Researcher: The target is a GIY-YIG domain-containing protein from the Bacteroidota/Chlorobiota group, possibly just one domain of it, and the binder is a nanobody.

Target sequence: MDAHIYILCSKSLNKFYTGSTELEPTKRLELHLNKVYGNEKFTSIANDWELYYQHLCSNIRQAKLIENHIKKMKSRVYIQNLKKYPEIMTKLLLRYPGSSR

Starting design: QVQLVESGGGLVQPGGSLRLSCAASGFTSSILWMTWVRQAPGKGPEWIADIFRGFAAYRDDSTKGRFTISRDNAKNTLYLQMTSLKPEDTALYYCTADTRVPGRPGAVRSYRGPGTQVTVSS

Computed backbone of the complex, before any changes:
Amino acid sequence: MDAHIYILCSKSLNKFYTGSTELEPTKRLELHLNKVYGNEKFTSIANDWELYYQHLCSNIRQAKLIENHIKKMKSRVYIQNLKKYPEIMTKLLLRYPGSSR
Amino acid sequence: QVQLVESGGGLVQPGGSLRLSCAASGFTSSILWMTWVRQAPGKGPEWIADIFRGFAAYRDDSTKGRFTISRDNAKNTLYLQMTSLKPEDTALYYCTADTRVPGRPGAVRSYRGPGTQVTVSS
């Protein structure tokens, strides 16, 4: 039903991670941290992921389209600007309406 | 009054190059980002690329390989350098600009120019 675009940051890795979820983003963060500490996970993955940014989307399709857009930018500054300038996400929500039409 | 005016279109042979310009004037609010869009006859508009504060984004890797978006903030002008043009690139190319709506944080207003025709044909 509802979905979110979210971004995590790790200071130890100096990295951002972008994802989409139908869960609350804080609950999704907990699942990421559990997978980081899981038996099957590469131990070099950071354990300090924090929620950096989140935004409600109309559905998971919209959230995934926006996730893909953000990943294609390959830019830390673009991600920082998403948080600093809410108008960017306003435009992305209009560009990627998420309907099947 | 607000104006966006495109130029640089024309007839070019396959494999050729063109540089499109979009001059922005009359804006009282700062332009947050500018976008190139194209529309071929009988088809919907197709987003090509945009630029925000010096950061470019492209529709896909194929577009990024042939087209380059840039902006001269001093001249308030947006550019699209197109190379290796194909007949499929034939379209009306227009720019848009998005501004902040005064008194409505987070809201944007979009403006569109009339476009410049690009025709790629032998």
């Amino acid at each position: 039903m509802d979905a979110h675009i979210y971004i995590l940051c790790s200071k130890s890795l100096n990295k951002f991670y972008t994802g989409s979820t139908e869960l609350e983003p804080t609950k999704r963060l907990e699942l990421h941290l559990n997978k980081v500490y899981g038996n099957e996970k590469f131990t070099s993955i950071a354990n300090d992921w924090e929620l950096y940014y989140q935004h409600l989307c109309s559905n998971i399709r919209q959230a995934k389209l926006i996730e893909n857009h953000i990943k294609k930018m390959k830019s830390r500054v673009y991600i920082q600007n998403l948080k600093k300038y809410p108008e960017i996400m306003t435009k992305l929500l209009l560009r990627y309406p998420g309907s099947s039409r | 009054q607000v104006q966006l005016v495109e130029s640089g279109g024309g007839l070019v042979q396959p494999g050729g190059s063109l540089r499109l310009s979009c001059a922005a004037s009359g804006f009282t609010s700062s332009i947050l980002w500018m976008t190139w869009v194209r529309q071929a006859p009988g088809k919907g508009p197709e987003w090509i690329a945009d630029i925000f504060r010096g950061f470019a984004a492209y529709r896909d890797d194929s577009t990024k390989g042939r087209f380059t978006i840039s902006r001269d903030n001093a001249k308030n002008t947006l550019y699209l350098q197109m190379t290796s043009l194909k007949p499929e690139d034939t379209a009306l190319y227009y720019c848009t600009a998005d501004t902040r709506v005064p008194g409505r944080p987070g809201a944007v207003r979009s403006y569109r120019g009339p476009g410049t025709q690009v025709t790629v044909s032998s």

How does the starting design sit on the target?

Modeller: It has no reliable placement, so its contacts are unknown. Every structure and binding outcome here comes from computation, not from experiment. Residues are numbered sequentially along each chain, without an antibody numbering scheme.

Researcher: What does Gly106His do in the binder's CDR3 loop?

Modeller: Predicted affinity falls. Histidine adds bulk and restricts a backbone that glycine leaves flexible, but neither version has a dependable pose, so the cause is unclear.

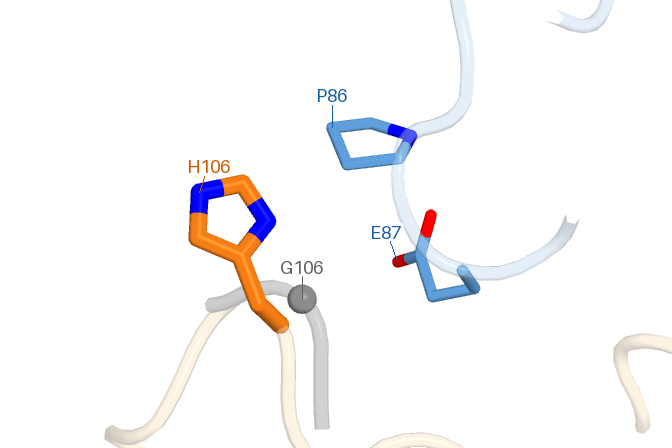
Gly106His is shown with target Pro86 and Glu87, with the old side chain in gray, the new one in orange and target residues in blue. Only one of the repeated predictions is pictured each time, with dashes for its possible hydrogen bonds; the text follows the consensus of the predictions, so the two can differ.

Researcher: And Asp50Tyr, in CDR2?

Modeller: It is predicted to be tolerated, with no real gain. Trading a negative charge for an aromatic ring leaves the placement just as uncertain, and Asp50 stays.

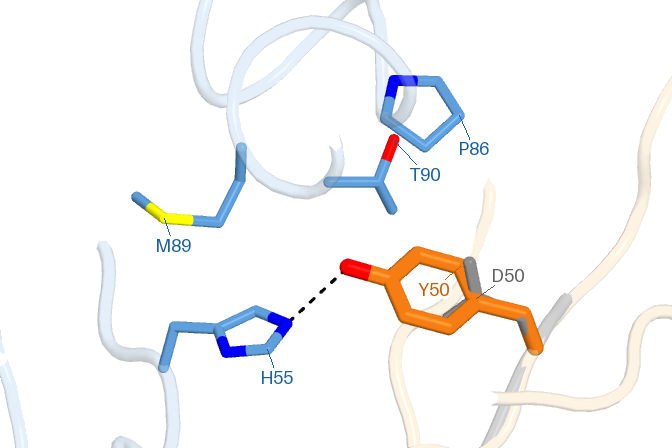
Asp50Tyr appears with target His55, Pro86, Met89 and Thr90, the old binder laid onto the new pose.

Researcher: How does Trp33Ala fare in CDR1?

Modeller: The calculation disfavors it. Cutting the large indole back to a methyl group does not settle the binder, and there are no trustworthy contacts to explain the decline.

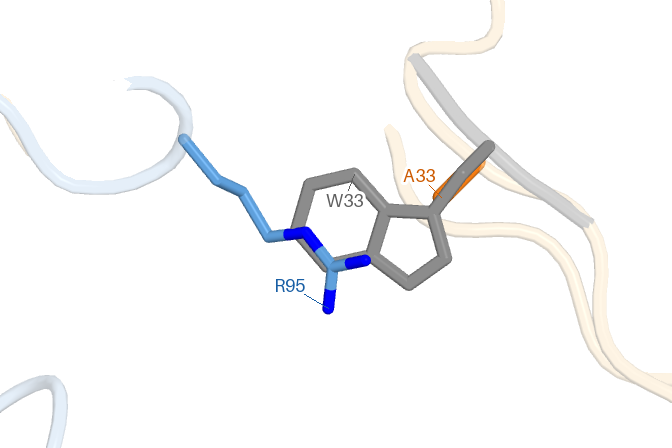
Trp33Ala appears with target Arg95, the old binder overlaid on the new pose.

Researcher: What about Phe52Tyr, in CDR2?

Modeller: The predicted effect is negative. The ring gains only a hydroxyl, but with the binding mode unresolved, there is no telling what that group meets.

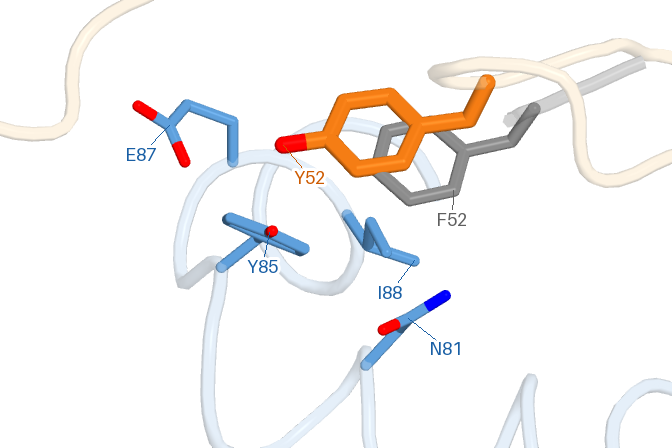
Phe52Tyr is drawn with target Asn81, Tyr85, Glu87 and Ile88.

Researcher: And Phe52Ser at the same position?

Modeller: That is also expected to reduce affinity. A small polar side chain replaces the ring, again without a credible pose to interpret, so Phe52 is retained.

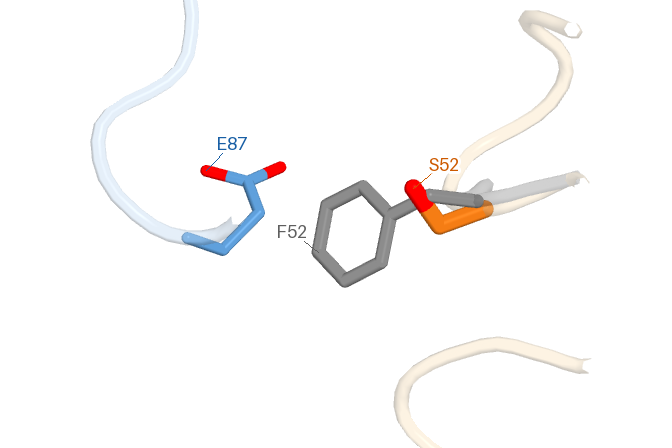
Phe52Ser is shown with target Glu87, the old binder laid onto the new pose.

Researcher: What happens with Gly106Ala?

Modeller: It is predicted to be damaging. Since alanine and histidine both fall short of glycine, the loop may need flexibility or room here, though no reliable structure confirms that.

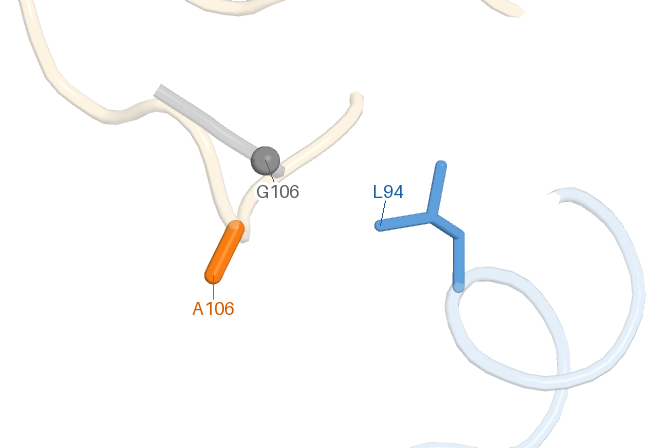
Gly106Ala is drawn with target Leu94, the old binder superimposed on the new pose.

Researcher: How does Phe55Tyr, in CDR2, compare?

Modeller: Predicted affinity is about the same. The side chain stays aromatic, and its new hydroxyl does not resolve where the binder sits. The starting sequence remains the best design so far.

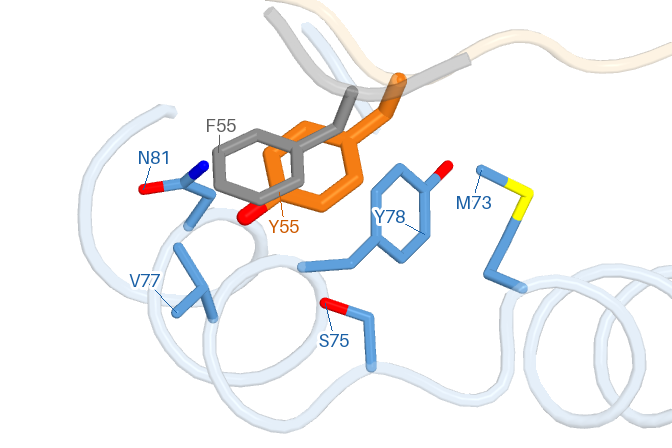
Phe55Tyr appears with target Met73, Ser75, Val77, Tyr78 and Asn81.

Researcher: What does Trp33Phe do?

Modeller: Predicted affinity rises sharply. The binder now takes a defined position, with its Phe33 against Glu87, Ile88 and Lys91 on a target helix. Isoleucine is hydrophobic, and glutamate and lysine have carbon stems beneath their charged tips, so together they can cradle a nonpolar ring. A reasonable inference is that tryptophan is too bulky for this spot and alanine too small to fill it. This mutant becomes the best design so far.

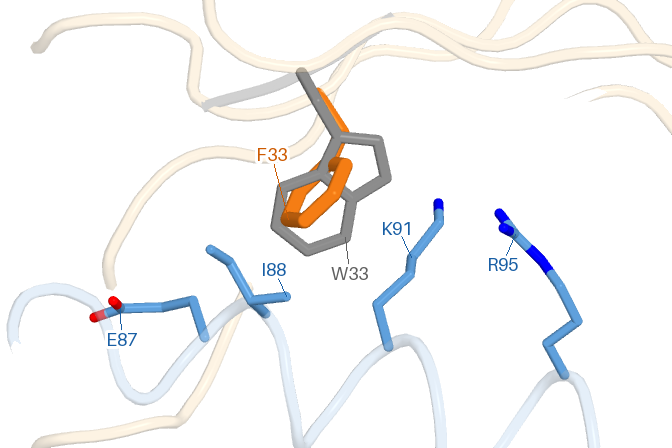
Trp33Phe is shown with target Glu87, Ile88, Lys91 and Arg95.

Researcher: On that background, what about Arg53Pro in CDR2?

Modeller: The predicted effect is neutral. The binder's Arg53 rests against Tyr85, in a target loop, and hydrogen bonds to it. Proline keeps the packing but loses the bond. Elsewhere, binder Phe52 comes away from Tyr85, while binder Asp98 gains contact with target Lys91. Either these shifts offset one another or the hydrogen bond is worth little. With no advantage to proline, Arg53 stays.

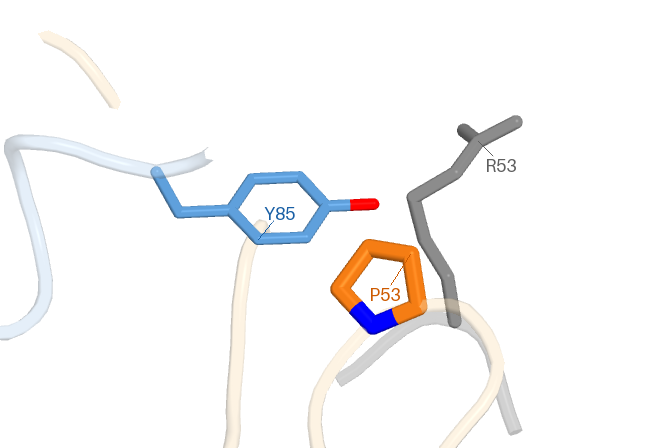
Arg53Pro appears with target Tyr85, the old binder laid onto the new pose.

Researcher: And Ala57Trp, also in CDR2?

Modeller: It is expected to enhance affinity. Alanine only grazes target His69, Met73 and Arg95, whereas tryptophan lies against Met73, Tyr78 and Ile88. These helical residues offer a largely hydrophobic surface that probably suits the broad indole.

The neighbors adjust too. Binder Trp47 meets target His69, binder Phe52 reaches target Glu87, and binder Phe55 moves from target Tyr78 to Asn81. The binder gives up Leu32's contact with Glu87 and Arg53's hydrogen bond to Tyr85. Trp57 joins Phe33 in the best design so far.

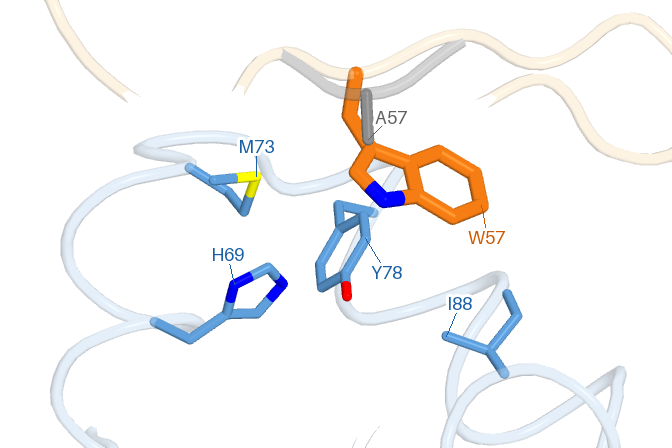
Ala57Trp is drawn with target His69, Met73, Tyr78 and Ile88, the old binder overlaid on the new pose.

Researcher: What is the outcome for Asp50Gln?

Modeller: It is strongly disfavored by the calculation. The binder's Asp50 forms a salt bridge with target Arg95, and the longer, neutral glutamine manages only a hydrogen bond. The pose shifts: binder Trp47, Phe52 and Phe55 lose target His69, Glu87 and Asn81, respectively. The earlier Leu32 contact and Arg53 hydrogen bond return, and Phe55 finds target Met73, without making up the loss.

The charge pair seems to hold the binder in register. Asp50Tyr may be harmless in the starting design because there is no settled interface to disrupt.

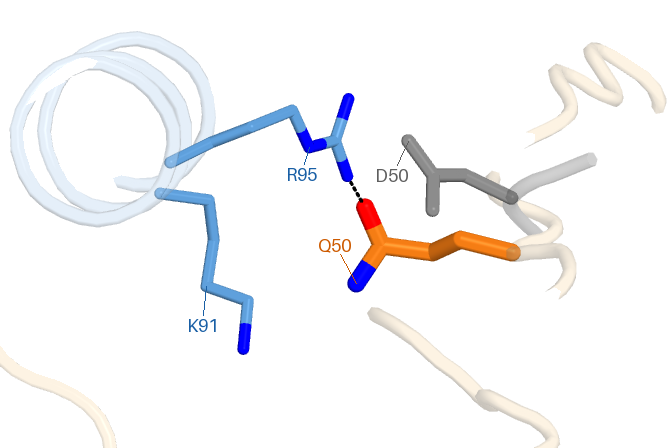
Asp50Gln is shown with target Lys91 and Arg95.

Researcher: How does Trp57Tyr fare?

Modeller: Predicted affinity falls. Tyrosine still covers target Met73 and Tyr78 but no longer reaches Ile88. Binder Phe52 also loses target Glu87, and binder Phe55 loses Asn81. In exchange, the binder's Leu32 and Val108 touch Glu87, and its Gly106 makes a backbone hydrogen bond to target Thr90. Tryptophan outperforms both alanine and tyrosine, plausibly because its double ring spans the whole patch, and it is kept.

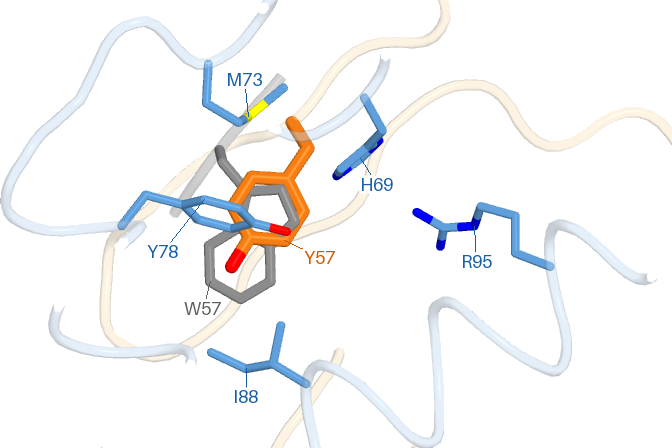
Trp57Tyr appears with target His69, Met73, Tyr78, Ile88 and Arg95.

Researcher: What about Phe33Asn?

Modeller: That is predicted to be severely damaging. Without the ring against target Glu87, Ile88 and Lys91, the binder can no longer be placed reliably. A short polar amide presumably offers too little nonpolar surface to stand in for it.

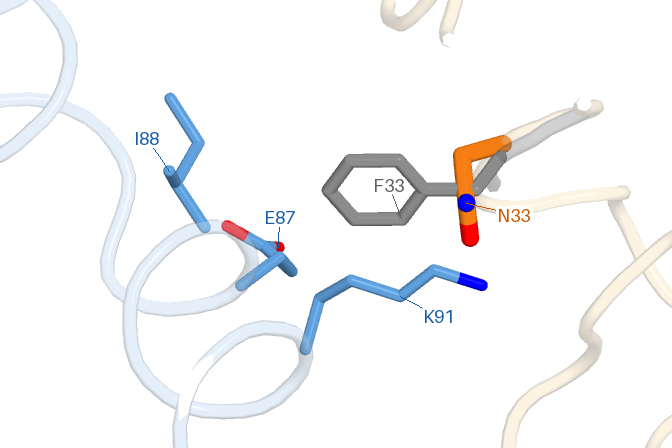
Phe33Asn is drawn with target Glu87, Ile88 and Lys91, the mutant laid onto the earlier design's pose.

Researcher: And Thr99Glu, in CDR3?

Modeller: Predicted affinity hardly moves. Neither threonine nor glutamate keeps a consistent contact with the target, so the added charge apparently has no partner. The change is not carried forward.

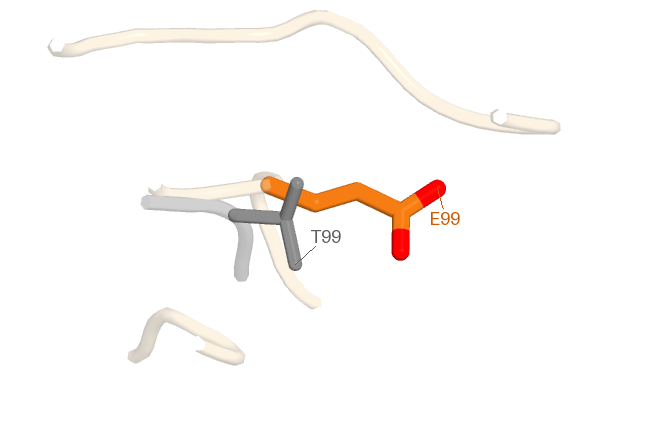
Thr99Glu is shown with no target residue close enough to be drawn.

Researcher: What does Asp98Ile do next door?

Modeller: The predicted effect is negative. The binder's Asp98 forms a salt bridge with target Lys91. Isoleucine can lean on that lysine but cannot pair with its charge, and a new contact between binder Val108 and target Thr90 does not compensate. Charge pairing appears to be worth more than packing here, so Asp98 stays.

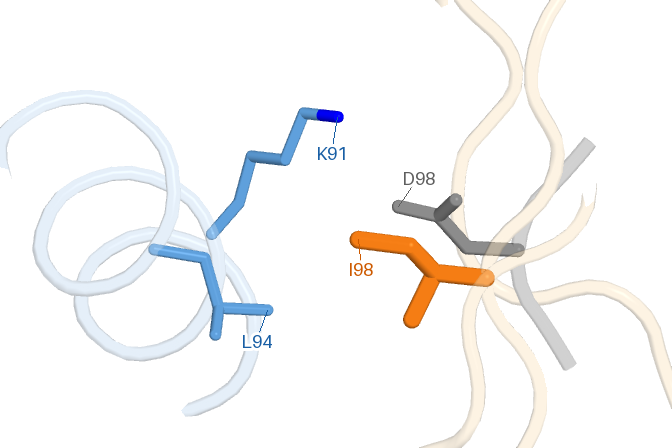
Asp98Ile appears with target Lys91 and Leu94.

Researcher: How does Val108Leu, further along CDR3, compare?

Modeller: It is favored by the calculation. Valine merely brushes target Thr90, while leucine, one carbon longer, settles against Thr90, Lys91 and Leu94 on adjacent helical turns. The extra reach probably buries more nonpolar surface. The binder's framework residue Trp47 also gains a hydrogen bond to Tyr96 in a target loop, which may contribute. Leu108 is added to the best design so far.

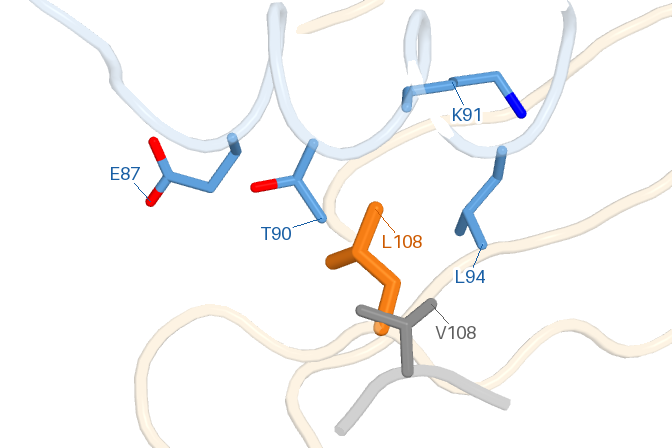
Val108Leu is drawn with target Glu87, Thr90, Lys91 and Leu94.

Researcher: What does Phe52Tyr do in this background?

Modeller: Here it is predicted to be tolerated, without a clear benefit. Both rings sit against target Tyr85, Glu87 and Ile88, and tyrosine adds a hydrogen bond to Glu87. That bond may only repay the cost of taking the hydroxyl out of water. Phe52 stays, but the contrast with the predicted loss in the starting design shows that a change depends on its surroundings.

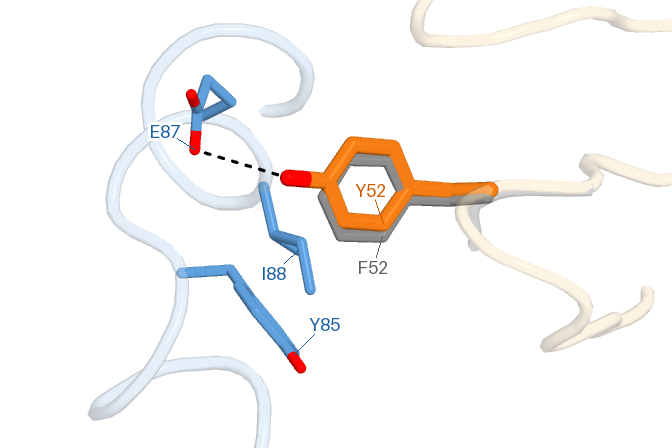
Phe52Tyr is shown with target Tyr85, Glu87 and Ile88.

Researcher: And Phe33Arg?

Modeller: Predicted affinity falls steeply. Phenylalanine's packing against target Glu87, Ile88 and Lys91 gives way to an uncertain pose. Arginine could in principle pair with Glu87, but it would also bring a flexible, positively charged chain near Lys91 and the hydrophobic Ile88. Taken with alanine, asparagine and tryptophan, this suggests that both size and nonpolar character matter here.

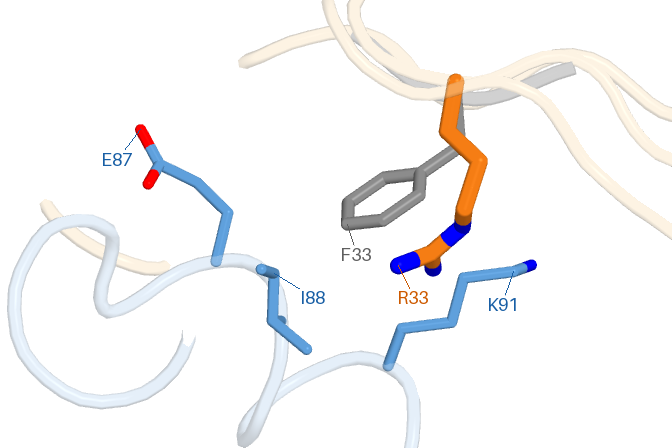
Phe33Arg appears with target Glu87, Ile88 and Lys91, the mutant overlaid on the earlier design's pose.

Researcher: What happens with Thr35Ile, in CDR1?

Modeller: It is expected to reduce affinity. Threonine scarcely reaches target Lys91 and Arg95. Isoleucine presses against Lys91, but binder Trp47 loses its hydrogen bond to target Tyr96. Added nonpolar bulk may disturb this charged part of the interface, so Thr35 is retained.

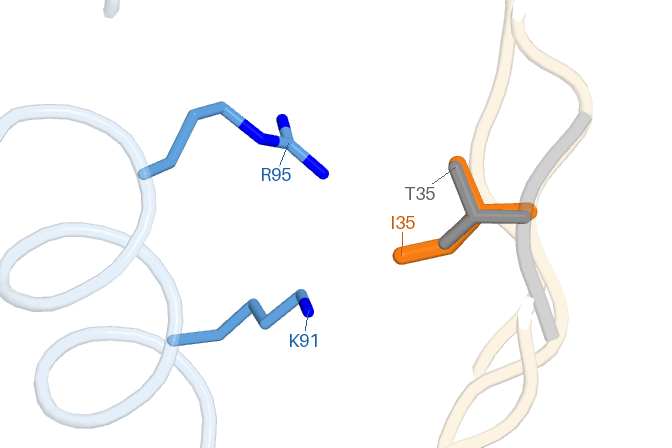
Thr35Ile is drawn with target Lys91 and Arg95.

Researcher: Which design comes out best overall?

Modeller: The one carrying Trp33Phe, Ala57Trp and Val108Leu. Its predicted affinity is far above that of the start, and its interface is modelled with confidence.

Final design: QVQLVESGGGLVQPGGSLRLSCAASGFTSSILFMTWVRQAPGKGPEWIADIFRGFAWYRDDSTKGRFTISRDNAKNTLYLQMTSLKPEDTALYYCTADTRVPGRPGALRSYRGPGTQVTVSS

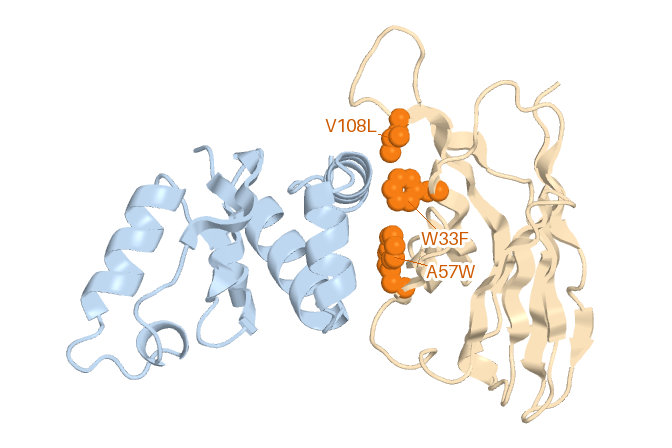
The whole final complex is shown with the target in pale blue, the binder in pale orange and the side chains that differ from the start as orange spheres.

Researcher: What does this target want from a binder?

Modeller: The predictions favor well-fitted nonpolar side chains on a mostly helical site. That means phenylalanine at binder position 33 against target Glu87, Ile88 and Lys91, tryptophan at 57 across Met73, Tyr78 and Ile88, and leucine at 108 reaching Thr90, Lys91 and Leu94.

They also favor complementary charges, with binder Asp50 paired to target Arg95 and binder Asp98 to target Lys91. Binder position 52 accepts either phenylalanine or tyrosine once the pose is established, and positions 53 and 99 tolerate the changes tried. In the final model, the binder's Arg100 forms a salt bridge with target Glu87, its Phe55 covers Val77 and Asn81, and its Trp47 engages His69, Arg95 and Tyr96, though no mutant isolates the worth of those contacts.

The predictions argue against tiny, polar, charged or oversized residues at binder position 33, smaller side chains at 57, removing the negative charge at 50 or 98, and isoleucine at 35. They reward an added contact mainly when it comes with a better fit and leaves the charge pairs intact.